Substitutions in a nanobody against a DUF3037 domain-containing protein

Target, a DUF3037 domain-containing protein from the Terrabacteria group: MPDLHSFDYTIVRVVPRPERGECVNVGVILYSREANFLGGIVEPDWTRIAALDPTLDHDEIARQLQYLENVIAGEKSAGPIAQMPASKRFHWLSGPRSTVVQVSPMHSGLTDDPEASLRRLVKTMVKV

Starting nanobody, numbered sequentially along the chain: EVQLVESGGGLVQPGGSLRLSCAASGRLFSPIVMGWYRQAPGKGRELVAGIDEVIDFIGYADSVKGRFTISRDNAKNTLYLQMNSLRPEDTAVYYCAFLDYDDDDPYGSRYEYWGQGTLVTVSS

Folding the sequences together gives this model.
């Protein structure tokens, strides 16, 4: 029974050199406690990533993004983080990192259908 | 400093209407998420209606759908709640809230603003 509630989300980014303040948005991770929903969509544009920094290791970025997708889905073979409850998985997913794949500060929104809102966020924040 | 002031509450008979206003004073950075909440005596605060401008979303709690309408006047920094066909169970203190983010802050500062509330009483 969908009803109006809040959600939290973060934007997944490729950030080659954080001191320059440049990034490419590649995904959205969304968590709604009220709906017990954790979801994400990761859609890297490799042409934009390469234009940002052609020295980046494509395979390493792809591995990091795949790991994030596995944690979002709760894929048990991905290790102990992926086996945690959704709230703890989101806490880990939204935390700071020291890798090229990072996340934005956490933002909040309102929804009555978190999966639809996730798709709309991807359209707004990731696609050109 | 941002301040939110609700007005428009009062005593009304069942079936009546009220229009709540929430005037924001001060400077908002990136106005994106706003809503009306209510708290009935002895109950928790609940989200009644909201606007999320990031995804162009307007929504309502099931208990008020078809009866309440949220709207915003950006020029006046004012949020409204038109409440029609009021029922005794709508009796509550109504609060407005805005979420605001400073897009110029590299750490993504987040600001949550609440008004002090306006009482709506629906009674015969």
């Amino acid at each position: 029974m969908p009803d109006l509630h809040s959600f939290d989300y973060t934007i997944v980014r490729v950030v080659p050199r954080p001191e320059r303040g440049e990034c490419v948005n590649v995904g959205v991770i969304l968590y709604s406690r009220e709906a017990n929903f954790l979801g994400g969509i990761v859609e890297p544009d490799w042409t934009r990533i390469a234009a940002l920094d052609p020295t980046l290791d494509h395979d390493e970025i792809a591995r990091q993004l795949q790991y994030l997708e596995n944690v979002i889905a709760g894929e048990k073979s991905a290790g102990p983080i992926a086996q945690m409850p959704a709230s703890k998985r989101f806490h880990w997913l939204s935390g700071p990192r020291s890798t090229v794949v990072q996340v934005s500060p956490m933002h909040s929104g309102l929804t009555d259908d978190p999966e639809a809102s996730l798709r709309r966020l991807v359209k707004t924040m990731v696609k050109v | 400093e941002v301040q939110l002031v609700e007005s428009g509450g009062g005593l009304v008979q069942p079936g009546g209407s009220l229009r709540l206003s929430c005037a924001a004073s001060g400077r908002l950075f990136s106005p994106i998420v706003m809503g009306w909440y209510r708290q009935a005596p002895g109950k928790g605060r609940e989200l009644v209606a909201g606007i999320d401008e990031v995804i162009d979303f307007i929504g309502y709690a099931d208990s008020v759908k078809g009866r309440f309408t949220i709207s915003r006047d950006n020029a006046k920094n004012t949020l409204y709640l038109q409440m029609n066909s009021l029922r005794p169970e709508d009796t509550a203190v109504y609060y407005c809230a805005f979420l605001d983010y400073d897009d110029d802050d590299p750490y993504g500062s987040r600001y949550e603003y609440w008004g002090q509330g306006t009482l709506v009483t629906v009674s015969s």

All structures and binding outcomes here were computed, and none was measured in an assay.

Step 1. Alanine in place of both Val33 (CDR1) and Ile55 (CDR2) ranked far lower than the starting nanobody, with no reliable pose. Val33 had rested on target Leu110, and Ile55 on the target helix at Ser117, Arg120 and Leu121. Shortening both probably removed needed hydrophobic packing.

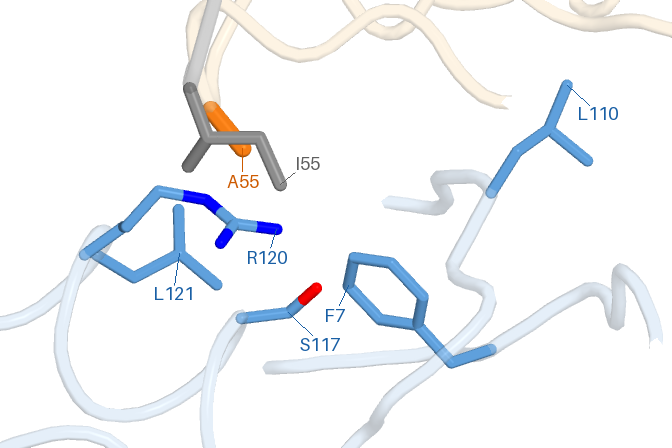
Alanine in place of Ile55 near target Ser117, Arg120 and Leu121, with the old side chain gray, the new one orange and target residues blue. Throughout, dashed lines are the polar contacts of just the one model drawn; only those that persist from model to model count as bonds in the text.

Step 2. With threonine in place of Ile32 (CDR1) and tyrosine in place of Phe57 (CDR2), the modelled interaction got much weaker. Binder position 32 had no persistent contact either way. Phe57 had lain against target Leu4, Leu110, Thr111 and Asp112. Tyrosine kept the Leu4, Leu110 and Thr111 packing and hydrogen-bonded to the side chain and backbone of Asp112, so the contacts alone did not explain the drop.

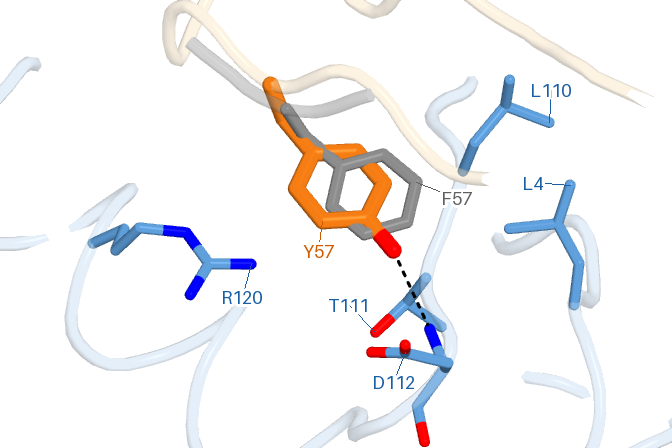
Tyrosine in place of Phe57 beside target Leu4, Leu110, Thr111 and Asp112.

Step 3. Tyrosine in place of Phe57, together with threonine in place of Gly108 (CDR3), was computed to be strongly unfavorable. The binding mode became uncertain. The binder's Gly108 had only grazed target Pro105. Tyrosine was common to this loss and the last, suggesting that its hydroxyl was costly to fit beside the target's leucines, though it was never tested alone.

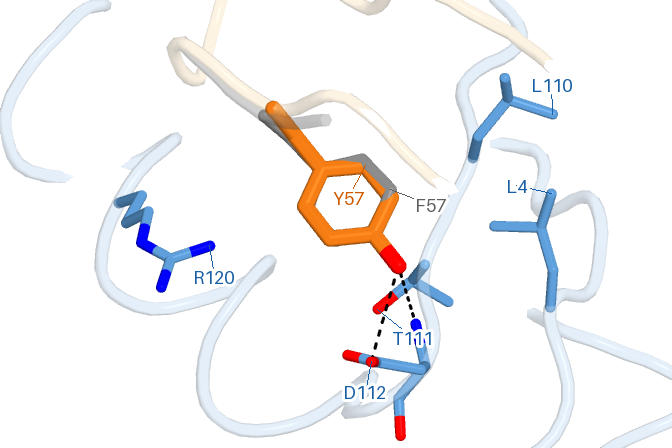
Tyrosine in place of Phe57 with target Leu4, Leu110 and Asp112.

Step 4. Threonine in place of Val54 and valine in place of Ile55, both in CDR2, ranked far lower and could not be docked with confidence. Val54 had brushed target Tyr9, Leu121, Thr124 and Met125, while Ile55 packed on the helix. A more polar residue next to a shorter one plausibly suited this largely hydrophobic surface poorly.

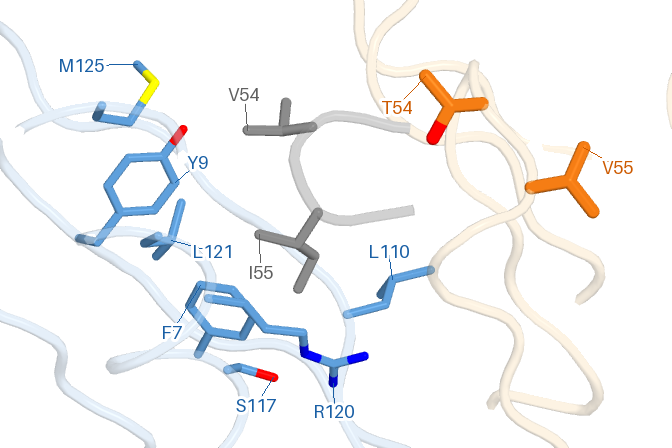
Threonine in place of Val54 and valine in place of Ile55, overlaid on the earlier pose near target Tyr9, Leu121 and Met125.

Step 5. Tyrosine in place of Phe29 (CDR1) and aspartate in place of Glu112 (CDR3) ranked higher, and this variant became the parent sequence. Neither binder position touched the target consistently, before or after. The contacts left the gain unexplained, although an effect on loop shape was possible.

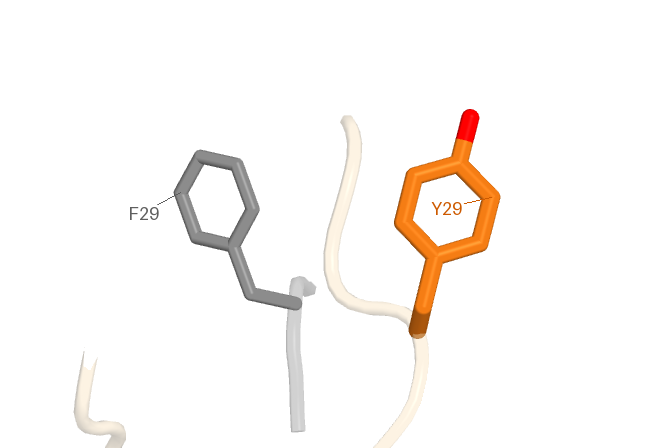
Tyrosine in place of Phe29, with the old binder overlaid on the new pose and no target residue close enough to draw.

Step 6. Isoleucine in place of Gly59 (CDR2) and glutamate in place of Asp103 (CDR3) made the modelled interaction much weaker than that of the new parent sequence. No dependable pose emerged. Gly59 had lightly touched target Leu4, whereas Asp103 had no lasting contact. A branched side chain may have been too bulky where glycine sat.

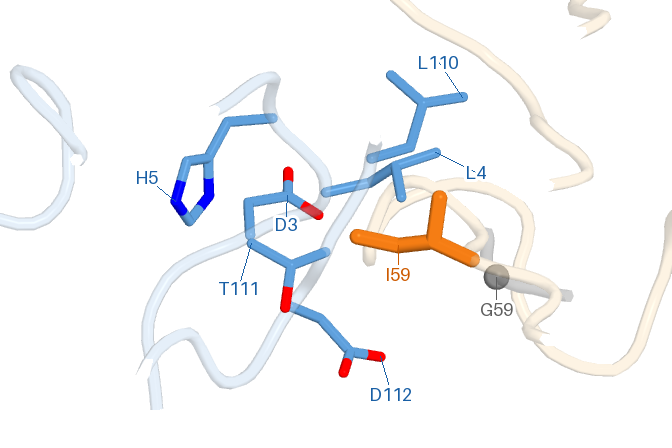
Isoleucine in place of Gly59, overlaid on the earlier pose near target Asp3, Leu4 and His5.

Step 7. Arginine in place of Phe57 and glutamate in place of Leu99 (CDR3) ranked far lower, leaving the complex poorly defined. Phe57 had covered target Leu4 and Leu110, and Leu99 had leaned on target Ser108. Both substitutions put a charge where a nonpolar side chain had packed, probably at a cost in lost hydration.

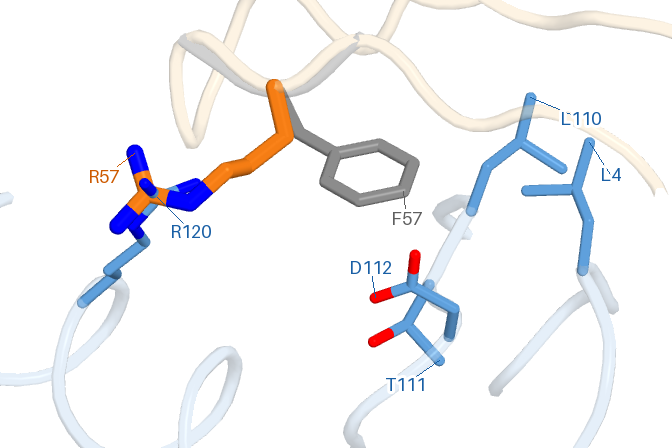
Arginine in place of Phe57, overlaid on the earlier pose by target Leu4, Leu110 and Asp112.

Step 8. The pairing of isoleucine in place of Val54 with leucine in place of Pro106 (CDR3) was computed to be unfavorable. Where valine had made only glancing contacts, Ile54 packed on target Met125 and hydrogen-bonded through its backbone to target Thr124. Binder position 106 made no regular contact in either form. The new contacts did not account for the decline, but losing proline may have loosened CDR3.

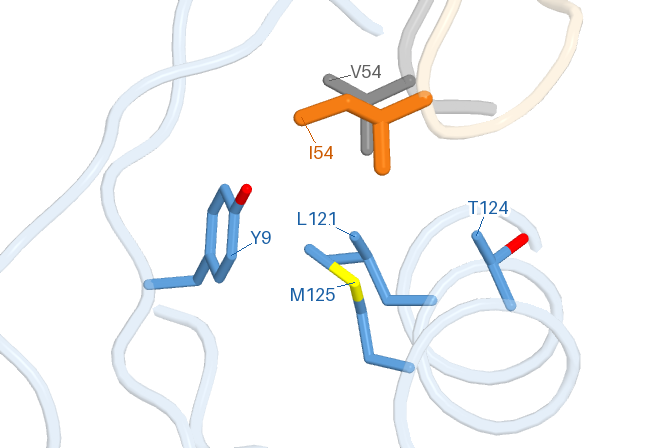
Isoleucine in place of Val54 beside target Tyr9, Leu121, Thr124 and Met125.

Step 9. With asparagine in place of Phe57 and histidine in place of Tyr101 (CDR3), the design ranked far lower. Its placement on the target was unreliable. Tyr101 had packed against target His107 and hydrogen-bonded to the backbone of target Ser108. Histidine probably lacked the reach for that bond, and asparagine offered little of the nonpolar surface of Phe57.

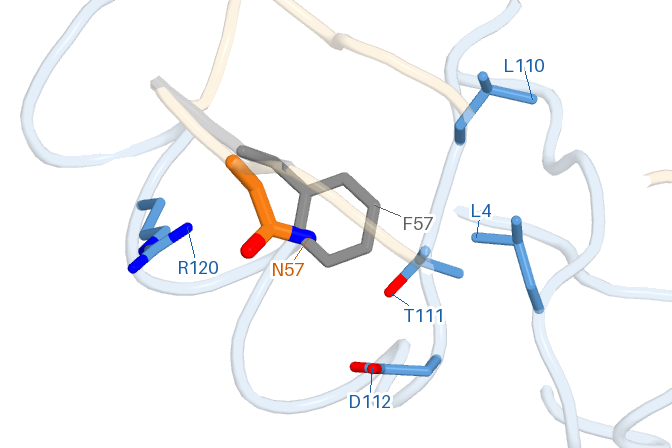
Asparagine in place of Phe57, overlaid on the earlier pose near target Leu4, Leu110 and Thr111.

Step 10. Threonine in place of Ile32 and leucine in place of Glu53 (CDR2) made the modelled interaction stronger, and both joined the parent sequence. Thr32 now skimmed target Ser108, while binder position 53 still had no stable contact. Nearby, the binder's Val33 gained packing on target Gly109, and the backbone of its Asp56 gained a hydrogen bond to target Arg120. The loops may have settled more closely, though neither substitution could be credited alone. Threonine's presence here also pointed toward Tyr57 as the liability in step 2.

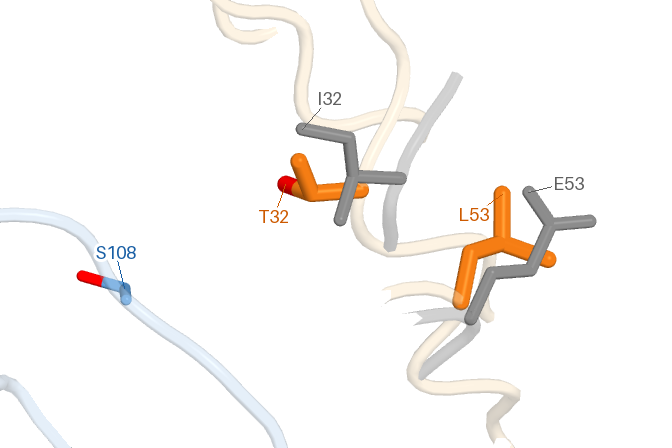
Threonine in place of Ile32 and leucine in place of Glu53, with target Ser108.

Step 11. Valine in place of Ile55 and histidine in place of Arg110 (CDR3) ranked lower than the updated parent sequence. Valine still packed on target Arg120 and Leu121, but lost isoleucine's contact with Ser117 and its backbone hydrogen bond to Arg120. His110 gave up arginine's hydrogen bond to target Ser108, and the contacts gained by Val33 and Asp56 in step 10 disappeared. Both replacements may have been too short.

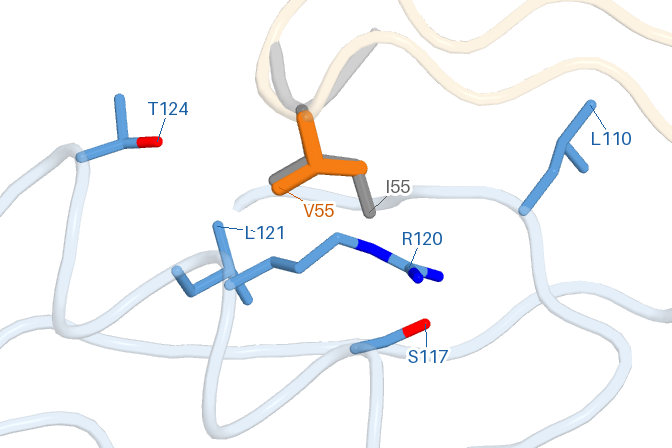
Valine in place of Ile55 against target Ser117, Arg120 and Leu121.

Step 12. The modelled interaction got much weaker with methionine in place of Ile55 and glutamine in place of Tyr101. Met55 retained the backbone bond to target Arg120 and the packing on Arg120 and Leu121, but missed Ser117. Gln101 hydrogen-bonded to target His107, giving up the ring packing and the bond to the target's Ser108 backbone. The binder's Arg110 gained a salt bridge with target Asp8, while its Asp56 lost the bond to Arg120. The new polar contacts apparently could not replace the close fit of the original side chains.

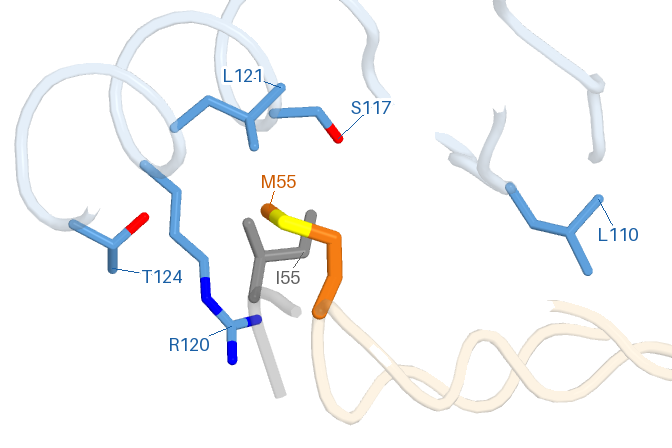
Methionine in place of Ile55 near target Ser117, Arg120 and Leu121.

Step 13. Leucine in place of Phe57 and tyrosine in place of Gly108 were computed to be highly unfavorable, and no convincing pose was found. Leucine kept the hydrophobic character but lacked the flat ring that had spanned target Leu4, Leu110, Thr111 and Asp112. Tyrosine may also have crowded target Pro105 or strained CDR3.

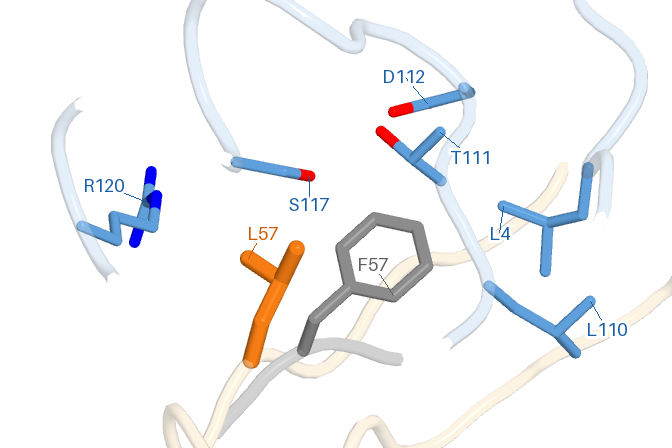
Leucine in place of Phe57 with target Leu4, Leu110, Thr111 and Asp112.

Step 14. Tyrosine in place of Val33 and leucine in place of Ile51 (CDR2) ranked far lower, with the binding mode unresolved. Val33 had fitted against target Gly109 and Leu110, which Ile51 only just reached. Taken with the alanine in step 1, this suggested a space sized for valine, although each variant carried a second change.

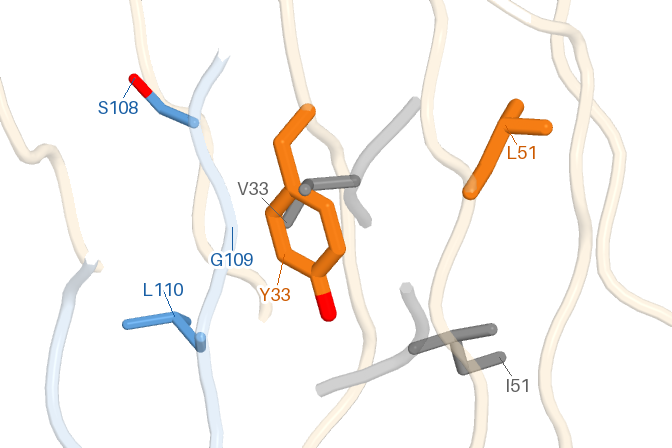
Tyrosine in place of Val33 and leucine in place of Ile51 near target Ser108, Gly109 and Leu110.

Step 15. Tyrosine in place of Asp56 (CDR2) and arginine in place of Phe57 left the modelled interaction much weaker. Again no trustworthy pose formed. Asp56 had bonded through its backbone to target Arg120, and its negative charge may have suited that neighbor. As in step 7, arginine was probably a poor match for the target leucines beneath Phe57.

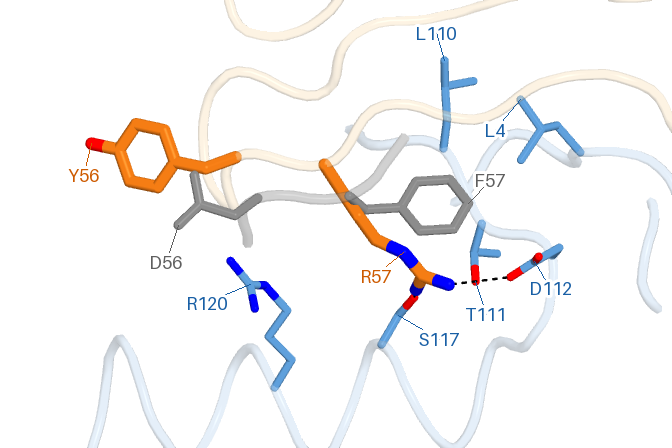
Tyrosine in place of Asp56 and arginine in place of Phe57 near target Leu4, Leu110, Asp112 and Arg120.

The best design was the parent sequence from step 10, carrying Tyr29, Thr32, Leu53 and Asp112. It ranked far higher than the start and had a confidently predicted interface.

Final nanobody: EVQLVESGGGLVQPGGSLRLSCAASGRLYSPTVMGWYRQAPGKGRELVAGIDLVIDFIGYADSVKGRFTISRDNAKNTLYLQMNSLRPEDTAVYYCAFLDYDDDDPYGSRYDYWGQGTLVTVSS

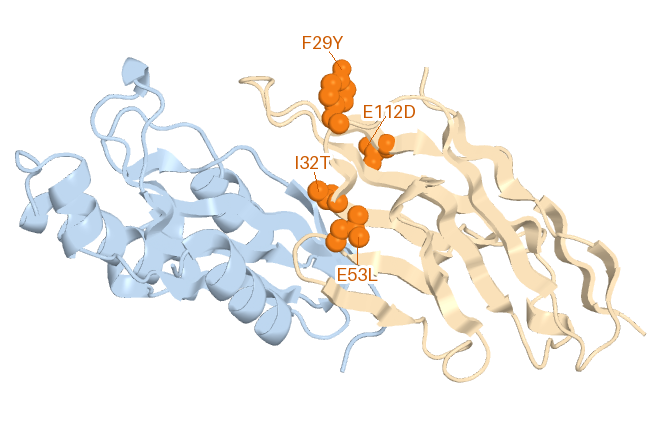
The final complex, with the target pale blue, the binder pale orange and side chains that differ from the start as orange spheres.

The predictions favored a binder with closely fitted nonpolar side chains around target Leu4, Leu110 and the neighboring helix. That meant a plain aromatic ring at Phe57, a branched side chain of the right length at Ile55 against target Ser117, Arg120 and Leu121, and a compact Val33 over target Gly109 and Leu110. Along the target strand, the binder's Tyr101 supplied a ring for His107 and a hydrogen bond to the Ser108 backbone, while its Leu99 packed on Ser108 and its Arg110 bonded to it. Binder Asp52 held the backbone of target Leu110, and the backbones of binder residues 55 and 56 engaged target Arg120. In the framework, Leu47 met target Leu4, and Asp62 contacted target Asp3 despite their like charges.

The predictions disfavored variants that replaced Phe57, Ile55, Val33 or Tyr101, or enlarged the binder's Gly59 or Gly108, even when new hydrogen bonds appeared. Since substitutions always came in pairs, these preferences remained inferences. The computed gains came from keeping this core intact and changing loop positions that had little or no direct contact with the target.